# Side-chain choices in a minibinder for a LamB/YcsF family protein

Our target is a LamB/YcsF family protein from Pseudomonadota, possibly a single domain of it. The site centers on a strand near its N-terminus and a neighboring helix, with further surface supplied by residues near the C-terminus.

Target sequence: MTQLRLNADVGESFGAWRMGQDEAVIPHIHLANIACGFHASDPDVMRSTIRLAQQHQVKIGAHPAYPDLQGFGRRSLQCTPEQVENLVLYQLGALQALCRAEGTEVTYVKPHGALYNDMMKNEALLRAILRGVKAYSEHLPLMIMSTADNSRAKAWRKRRVCS

Starting minibinder, 73 residues: MHQNFLLEAENEEDLREILALFREFRVDAEIDPYFDDDGRPHLDVSVRLSDPSRLLRLIEFARARAEASAAAQ

Predicted structure:
Amino acid sequence: MTQLRLNADVGESFGAWRMGQDEAVIPHIHLANIACGFHASDPDVMRSTIRLAQQHQVKIGAHPAYPDLQGFGRRSLQCTPEQVENLVLYQLGALQALCRAEGTEVTYVKPHGALYNDMMKNEALLRAILRGVKAYSEHLPLMIMSTADNSRAKAWRKRRVCS
Amino acid sequence: MHQNFLLEAENEEDLREILALFREFRVDAEIDPYFDDDGRPHLDVSVRLSDPSRLLRLIEFARARAEASAAAQ
């Protein structure tokens, strides 16, 4: 049995509303997808989540979404590729600024909800997301899952990391 | 509402062992296994936000078993 690595969506509380159990979860994960304030979170939740991840040596990734707090980012919004590029860049910059204030950094990006699903179905949106990430940092990887062709219909699908 | 987790296993045998643990611990989750570009297997897991405890106990158990196996070698 090898070391089990775990990645989780965290930092999804908002104001007085609690979502998830970050203090129970974060000590057990390797990668933290931290909400960036569009589908969930706010600046105070983001910063406290960053501190908790840092305390447990958890790597931090940006978890950007469509601007849809009411729908938890799970509703597809009609955005142009340029708008998608900008909303990704904006959210990444917001999280990274708070990371820098805590002496750490964002190390990857994993889109949330409808934005992720749209990215996987629409190459223009995937390229827009990549442009937004590259505009921030040339070497920041985008975490995506590749679709297996018919061969993984036998068992499993393939994942790709796009950088 | 569900919380998503991604588990990375080192090989297919570890993945099968983890899947068996999901059944044993009765983790109420949607599970979607796949392989990355390096051939490493992963599980995309969705659990209820109010019920991560069974998954966390599974993870603790799997890590403890792996640690015990390494010590025996």

All structures and binding effects here are computed estimates, untested by experiment.

Binder residues N4, L6 and E8 form backbone hydrogen bonds with target D9, N7 and R5, pairing strand with strand, while the binder's second helix lies against the target's helix. Each variant is made from, and compared with, the best design so far, which we call the template.

## Q3I

How would Q3I change the interaction with the target? It is predicted to weaken it. In the binder's first strand, Q3 hydrogen-bonds to the backbone of target D9. Isoleucine's side chain cannot make that bond, which may be why this variant has no reliable placement on the target.

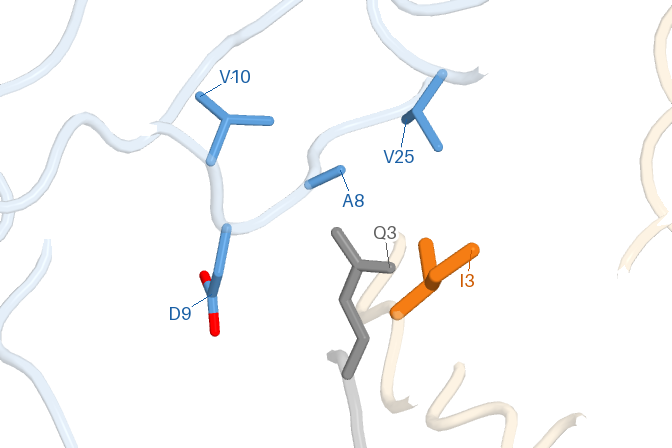
Q3I near target A8, D9, V10 and V25, with the old side chain gray, the new one orange and target residues blue. Each close-up shows one of several predicted models, with close polar atoms joined by dashes; a bond that most other predictions lack is treated as absent in the text.

## P33E

If you tried P33E, what would you anticipate? A decline in predicted binding. P33, in the binder's second strand, only grazes target A155, yet with glutamate the binding arrangement becomes uncertain. So slight a contact does not explain the loss.

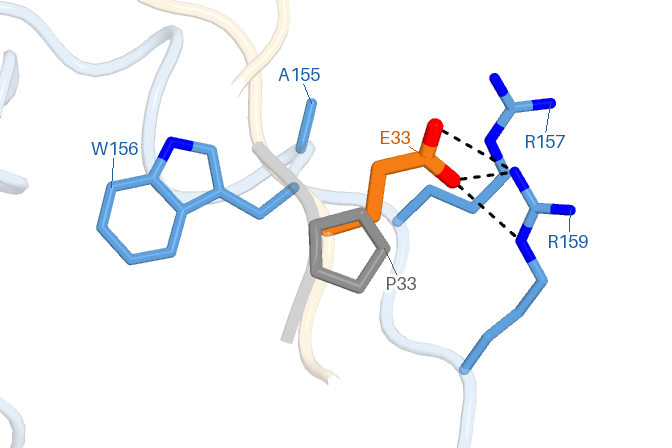
P33E near target A155, W156, R157 and R159.

## P33I

How would binding shift if the binder took on P33I? It is expected to weaken, again without a convincing bound structure. Since charged and hydrophobic replacements both fare worse, proline's constraint on the backbone may matter more than its brush with target A155.

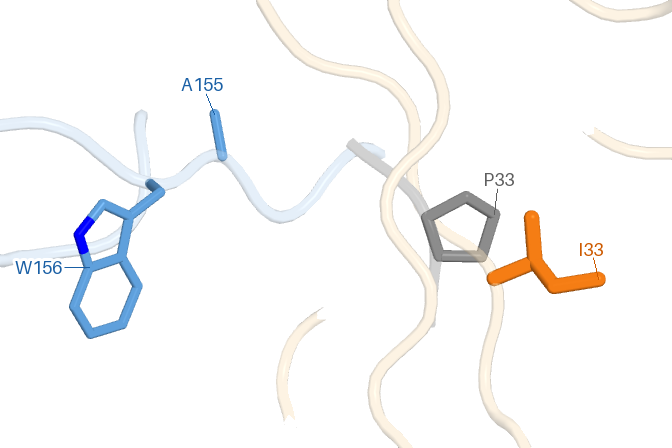
P33I beside target A155 and W156.

## E8N

Is E8N likely to hurt the interaction? Yes, by prediction it does. Binder E8 pairs its backbone with target R5 and rests against that residue; with asparagine, no dependable complex emerges. Asparagine could still make backbone bonds, so the cost may lie in its shorter reach, missing negative charge or lower preference for strands.

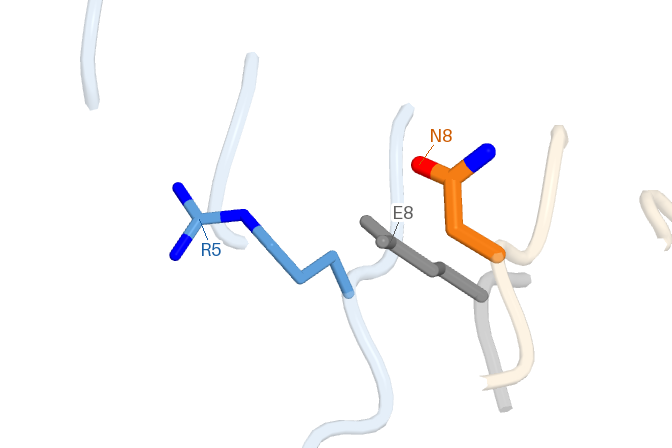
E8N beside target R5.

## L56Q

What's the verdict on L56Q? Unfavorable, with weaker modeled binding. L56, on the binder's second helix, nestles against target A24, V25 and H28. Glutamine leaves the binder's placement in doubt, plausibly because a polar amide suits this largely nonpolar patch poorly.

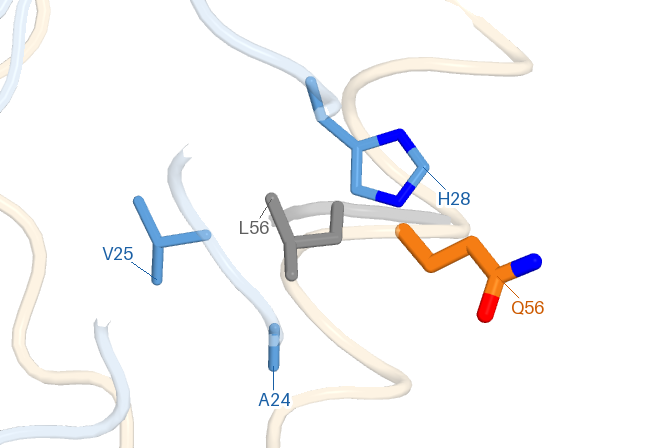
L56Q with target A24, V25 and H28.

## A66S

What would A66S do to the interaction? Predicted binding stays about the same. Either residue, late in the binder's second helix, only skims target M1 and T2. The binder shifts, bringing its F35 against target R152, while binder M1 loses its packing with target F72 and binder E17 with target M1. These exchanges may cancel, and we keep alanine.

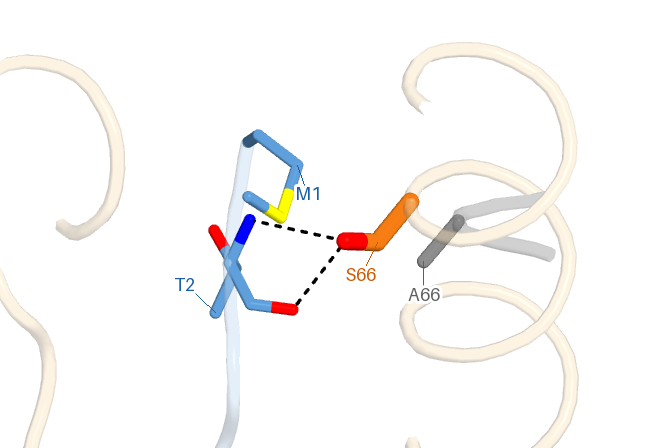
A66S near target M1 and T2.

## L56K

What outcome would you expect from L56K? A drop in computed binding. Leucine's fit against target A24, V25 and H28 gives way to an uncertain arrangement. Lysine has a long hydrocarbon stem but a charged tip, and together with glutamine it suggests that this position prefers a nonpolar side chain.

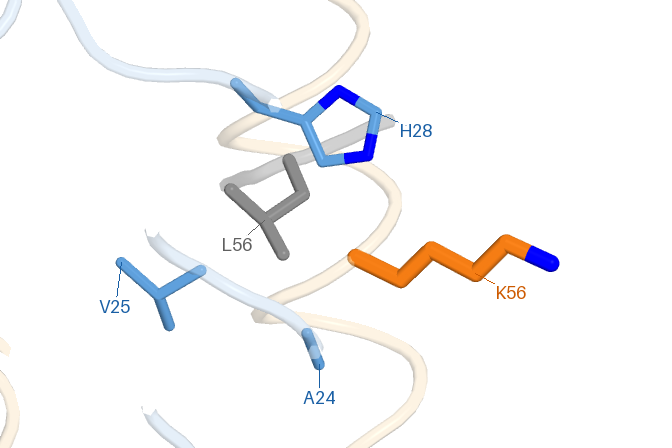
L56K with target A24, V25 and H28.

## E17R

Which way would binding move with E17R? It is predicted to weaken. E17, in the binder's first helix, lies against target M1, whereas the arginine variant cannot be placed with confidence. A positive charge may be unwelcome so near the target's amino terminus.

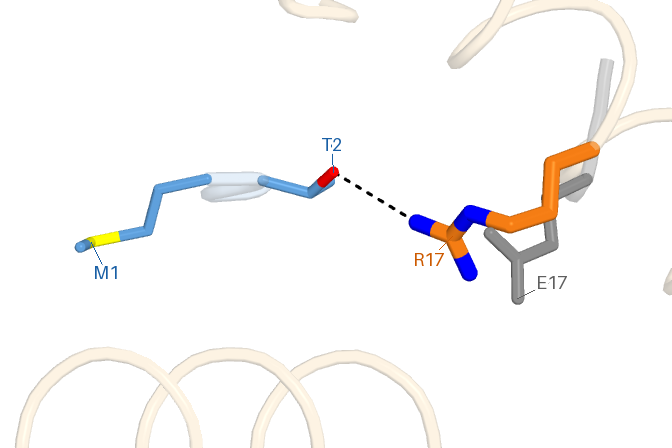
E17R near target M1 and T2.

## L7F

Would L7F harm the interaction? No, it is predicted to help. In the binder's first strand, leucine contacts target L6, while phenylalanine spans target L4 and L6. The broader ring plausibly covers this hydrophobic face better.

Elsewhere, binder E17 gains a hydrogen bond to the backbone of target M1, and binder I59 and A62 meet target H28 and M1, respectively. Binder E10, I18 and L56 give up packing with target T2, L4 and H28, in that order. L7F enters the template.

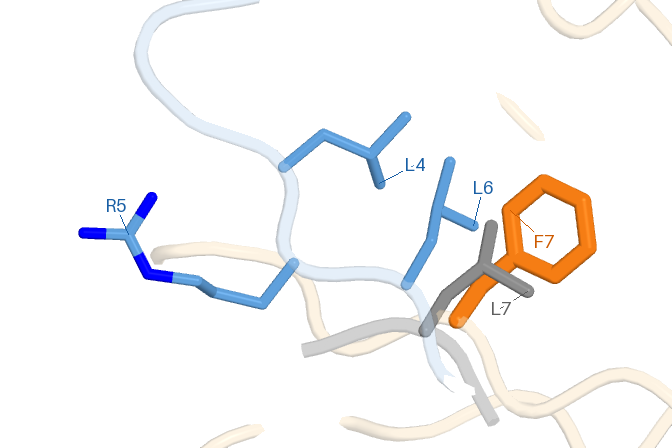
L7F beside target L4, R5 and L6.

## F7E

How should we judge F7E? Unfavorably, as computed binding is weaker. Where phenylalanine covers target L4 and L6, glutamate holds no consistent contact, and the binder sits differently. The cost of burying a charge against leucines is a likely reason. F7 stays.

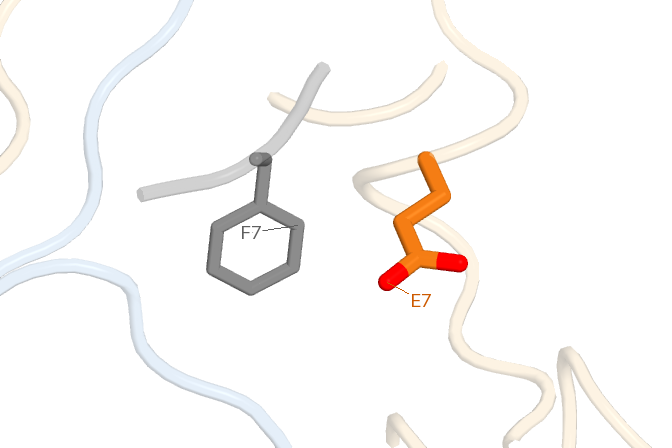
F7E, with the old binder laid onto the new pose and no target residue close enough to be drawn.

## D36S

How would D36S alter the interaction? Hardly at all, by prediction. This position in the binder's second strand trades a faint contact with target K154 for one with S146. Binder F35 picks up target W156 while binder L56 loses target A24, apparently an even exchange. The template keeps D36.

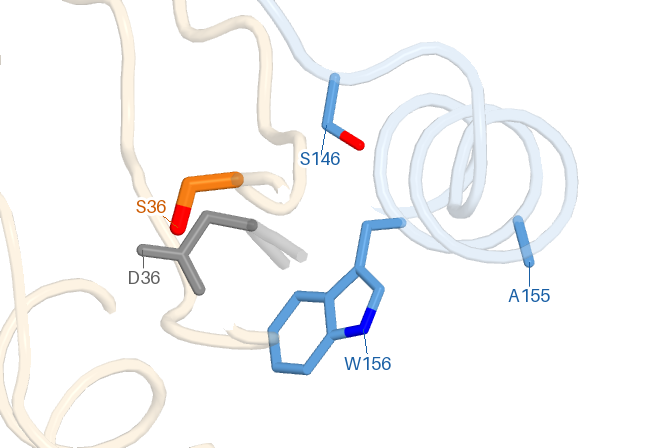
D36S near target S146, A155 and W156.

## Y34F

If you made Y34F, what would you expect? An improvement in modeled binding. In the binder's second strand, tyrosine rests on target M145. Phenylalanine keeps that contact and adds target S146, and binder L6 now reaches target M145 too. Removing the hydroxyl may let the ring settle more snugly by the nonpolar methionine. Y34F joins L7F in the template.

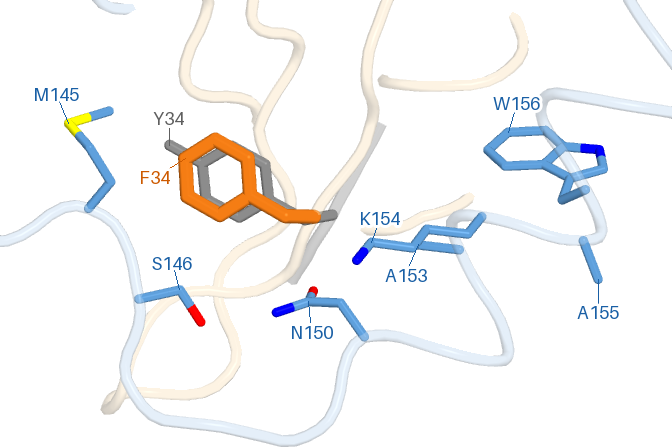
Y34F with target M145, S146 and nearby residues including W156.

## R16I

How would binding respond to R16I? It is expected to weaken. Both side chains, on the binder's first helix, contact target W156, but the variant loses the packing of binder F34 against target S146. That loss may contribute, as may removing a positive charge that can interact favorably with tryptophan's ring. We retain R16.

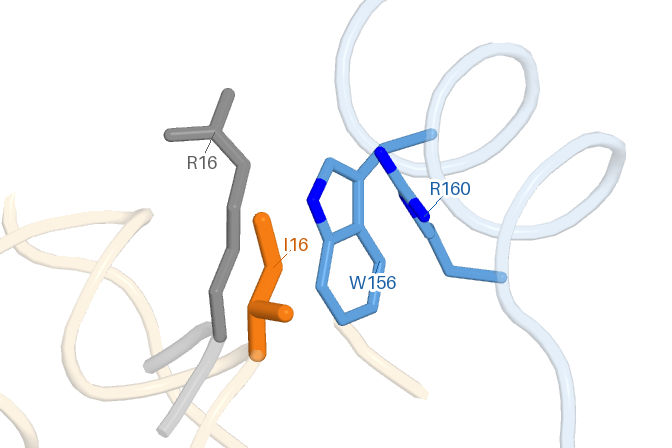
R16I near target W156 and R160.

## P52L

Is P52L likely to damage the interaction? No, it is predicted to help greatly. Near the start of the binder's second helix, proline contacts target Q21, and leucine reaches both Q21 and V25. Binder F5 also gains target I29, while binder L49 loses target M19.

The longer side chain probably extends the hydrophobic packing between the helices, though releasing proline's backbone constraint could also matter. The template now carries L7F/Y34F/P52L.

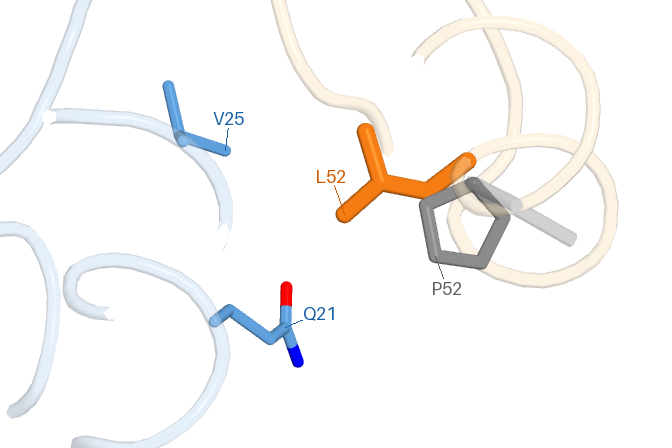
P52L beside target Q21 and V25.

## A62Y

What's the verdict on A62Y? Neutral, with predicted binding essentially unchanged. Alanine, on the binder's second helix, scarcely reaches target M1 and L4, whereas tyrosine presses against T2 and L4. Binder E10 and I18 regain target T2 and L4, respectively, and binder E60 hydrogen-bonds to target H28.

However, binder D14 loses its packing with target M1 and its hydrogen bonds to target T2. The added bulk seems to displace as much as it supplies, so A62 stays.

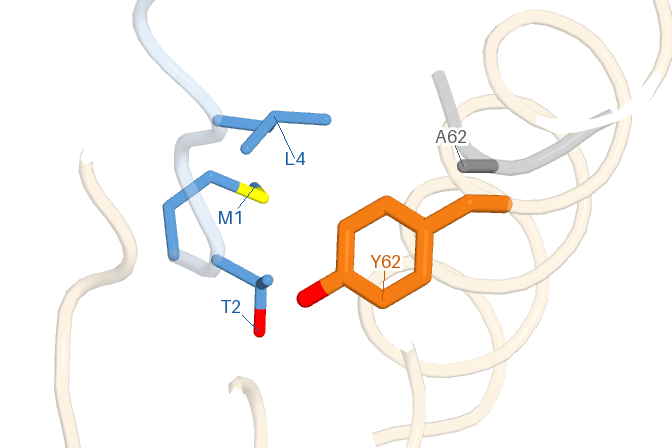
A62Y with target M1, T2 and L4.

## D37H

How would D37H affect the interaction? No real difference is predicted. Aspartate, in a binder loop, lightly brushes target T147 and K158, and histidine finds no lasting partner. This peripheral position appears to contribute little, and the change is not kept.

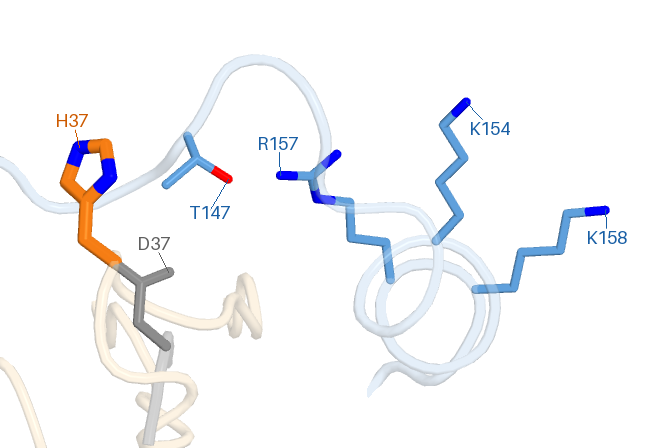
D37H near target T147, K154, R157 and K158.

## F7I

What would you anticipate from F7I? Essentially the same computed binding. Isoleucine covers target L4 and L6 as phenylalanine does. Binder I18 gains target L4 and binder A66 gains target T2 and Q3, while binder E17 loses its hydrogen bond to the backbone of target M1. Hydrophobic coverage of both leucines thus seems more important than aromaticity. The template keeps F7.

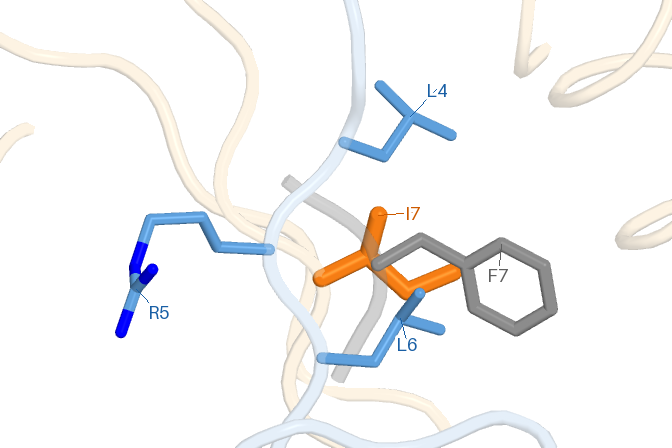
F7I beside target L4, R5 and L6.

## E60H

How would binding shift with E60H? It is expected to hold steady. Glutamate, on the binder's second helix, leans on target H28, while histidine makes only glancing contact. That packing appears dispensable, but with nothing gained we keep E60.

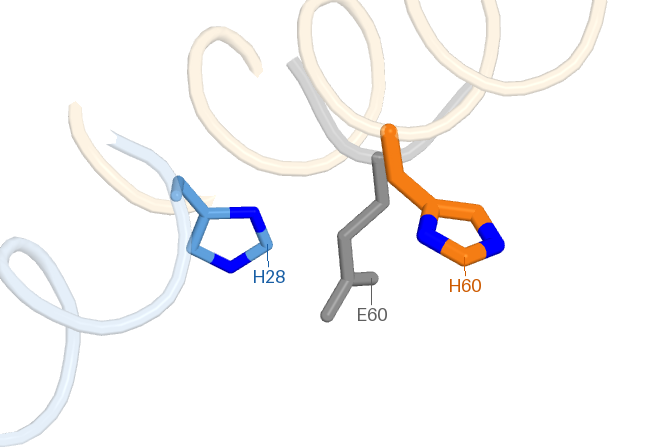
E60H beside target H28.

## L52F

Would L52F hurt the interaction? Yes, modeled binding weakens. Both side chains contact target Q21 and V25, so the partners alone do not explain it. Perhaps the rigid ring fits between the helices less comfortably than leucine does. L52 stays.

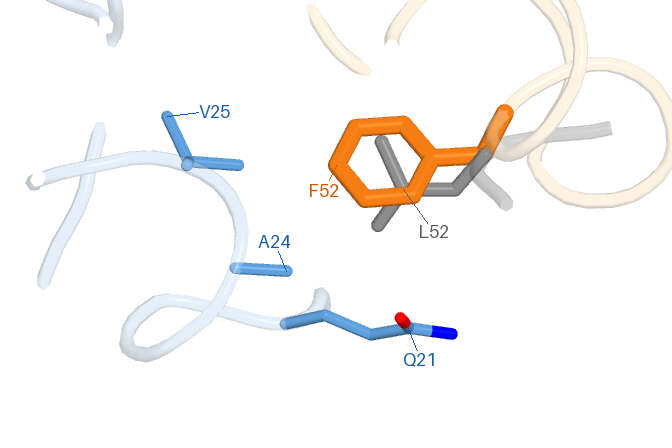
L52F with target Q21, A24 and V25.

## What this target wants from a binder

The best design overall carries L7F/Y34F/P52L. Its predicted binding is far better than that of the starting design, and its interface is modeled with confidence.

Final sequence: MHQNFLFEAENEEDLREILALFREFRVDAEIDPFFDDDGRPHLDVSVRLSDLSRLLRLIEFARARAEASAAAQ

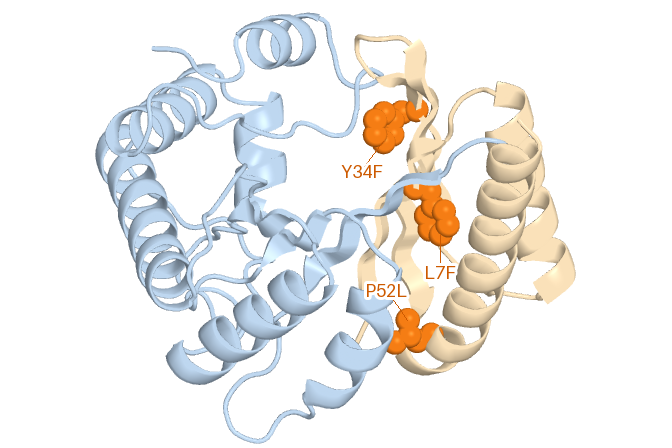
The whole final complex, with the target pale blue, the binder pale orange and the side chains of L7F/Y34F/P52L as orange spheres.

The predictions favor a binder strand that pairs with the target's N-terminal strand through the backbones of binder N4, L6, E8 and E10, with hydrophobic packing around it. Binder position 7 does best when it covers target L4 and L6, as phenylalanine and isoleucine both do. Against the target's helix, the predictions favor leucine at binder positions 52 and 56, with the largest gain at 52. Beside target M145 and S146, they prefer phenylalanine to tyrosine at binder position 34.

They also favor keeping binder Q3 by the backbone of target D9, binder E8 by target R5, binder R16 by target W156 and binder E17 by target M1, along with binder P33, although few alternatives are sampled. The changes tried at binder positions 36, 37, 60, 62 and 66 make little predicted difference, even where they add contacts.

The choices to avoid, on these predictions, are a negative charge at binder position 7, a polar or charged side chain at 56, a charge reversal at 17, and proline or a bulky ring in place of leucine at 52.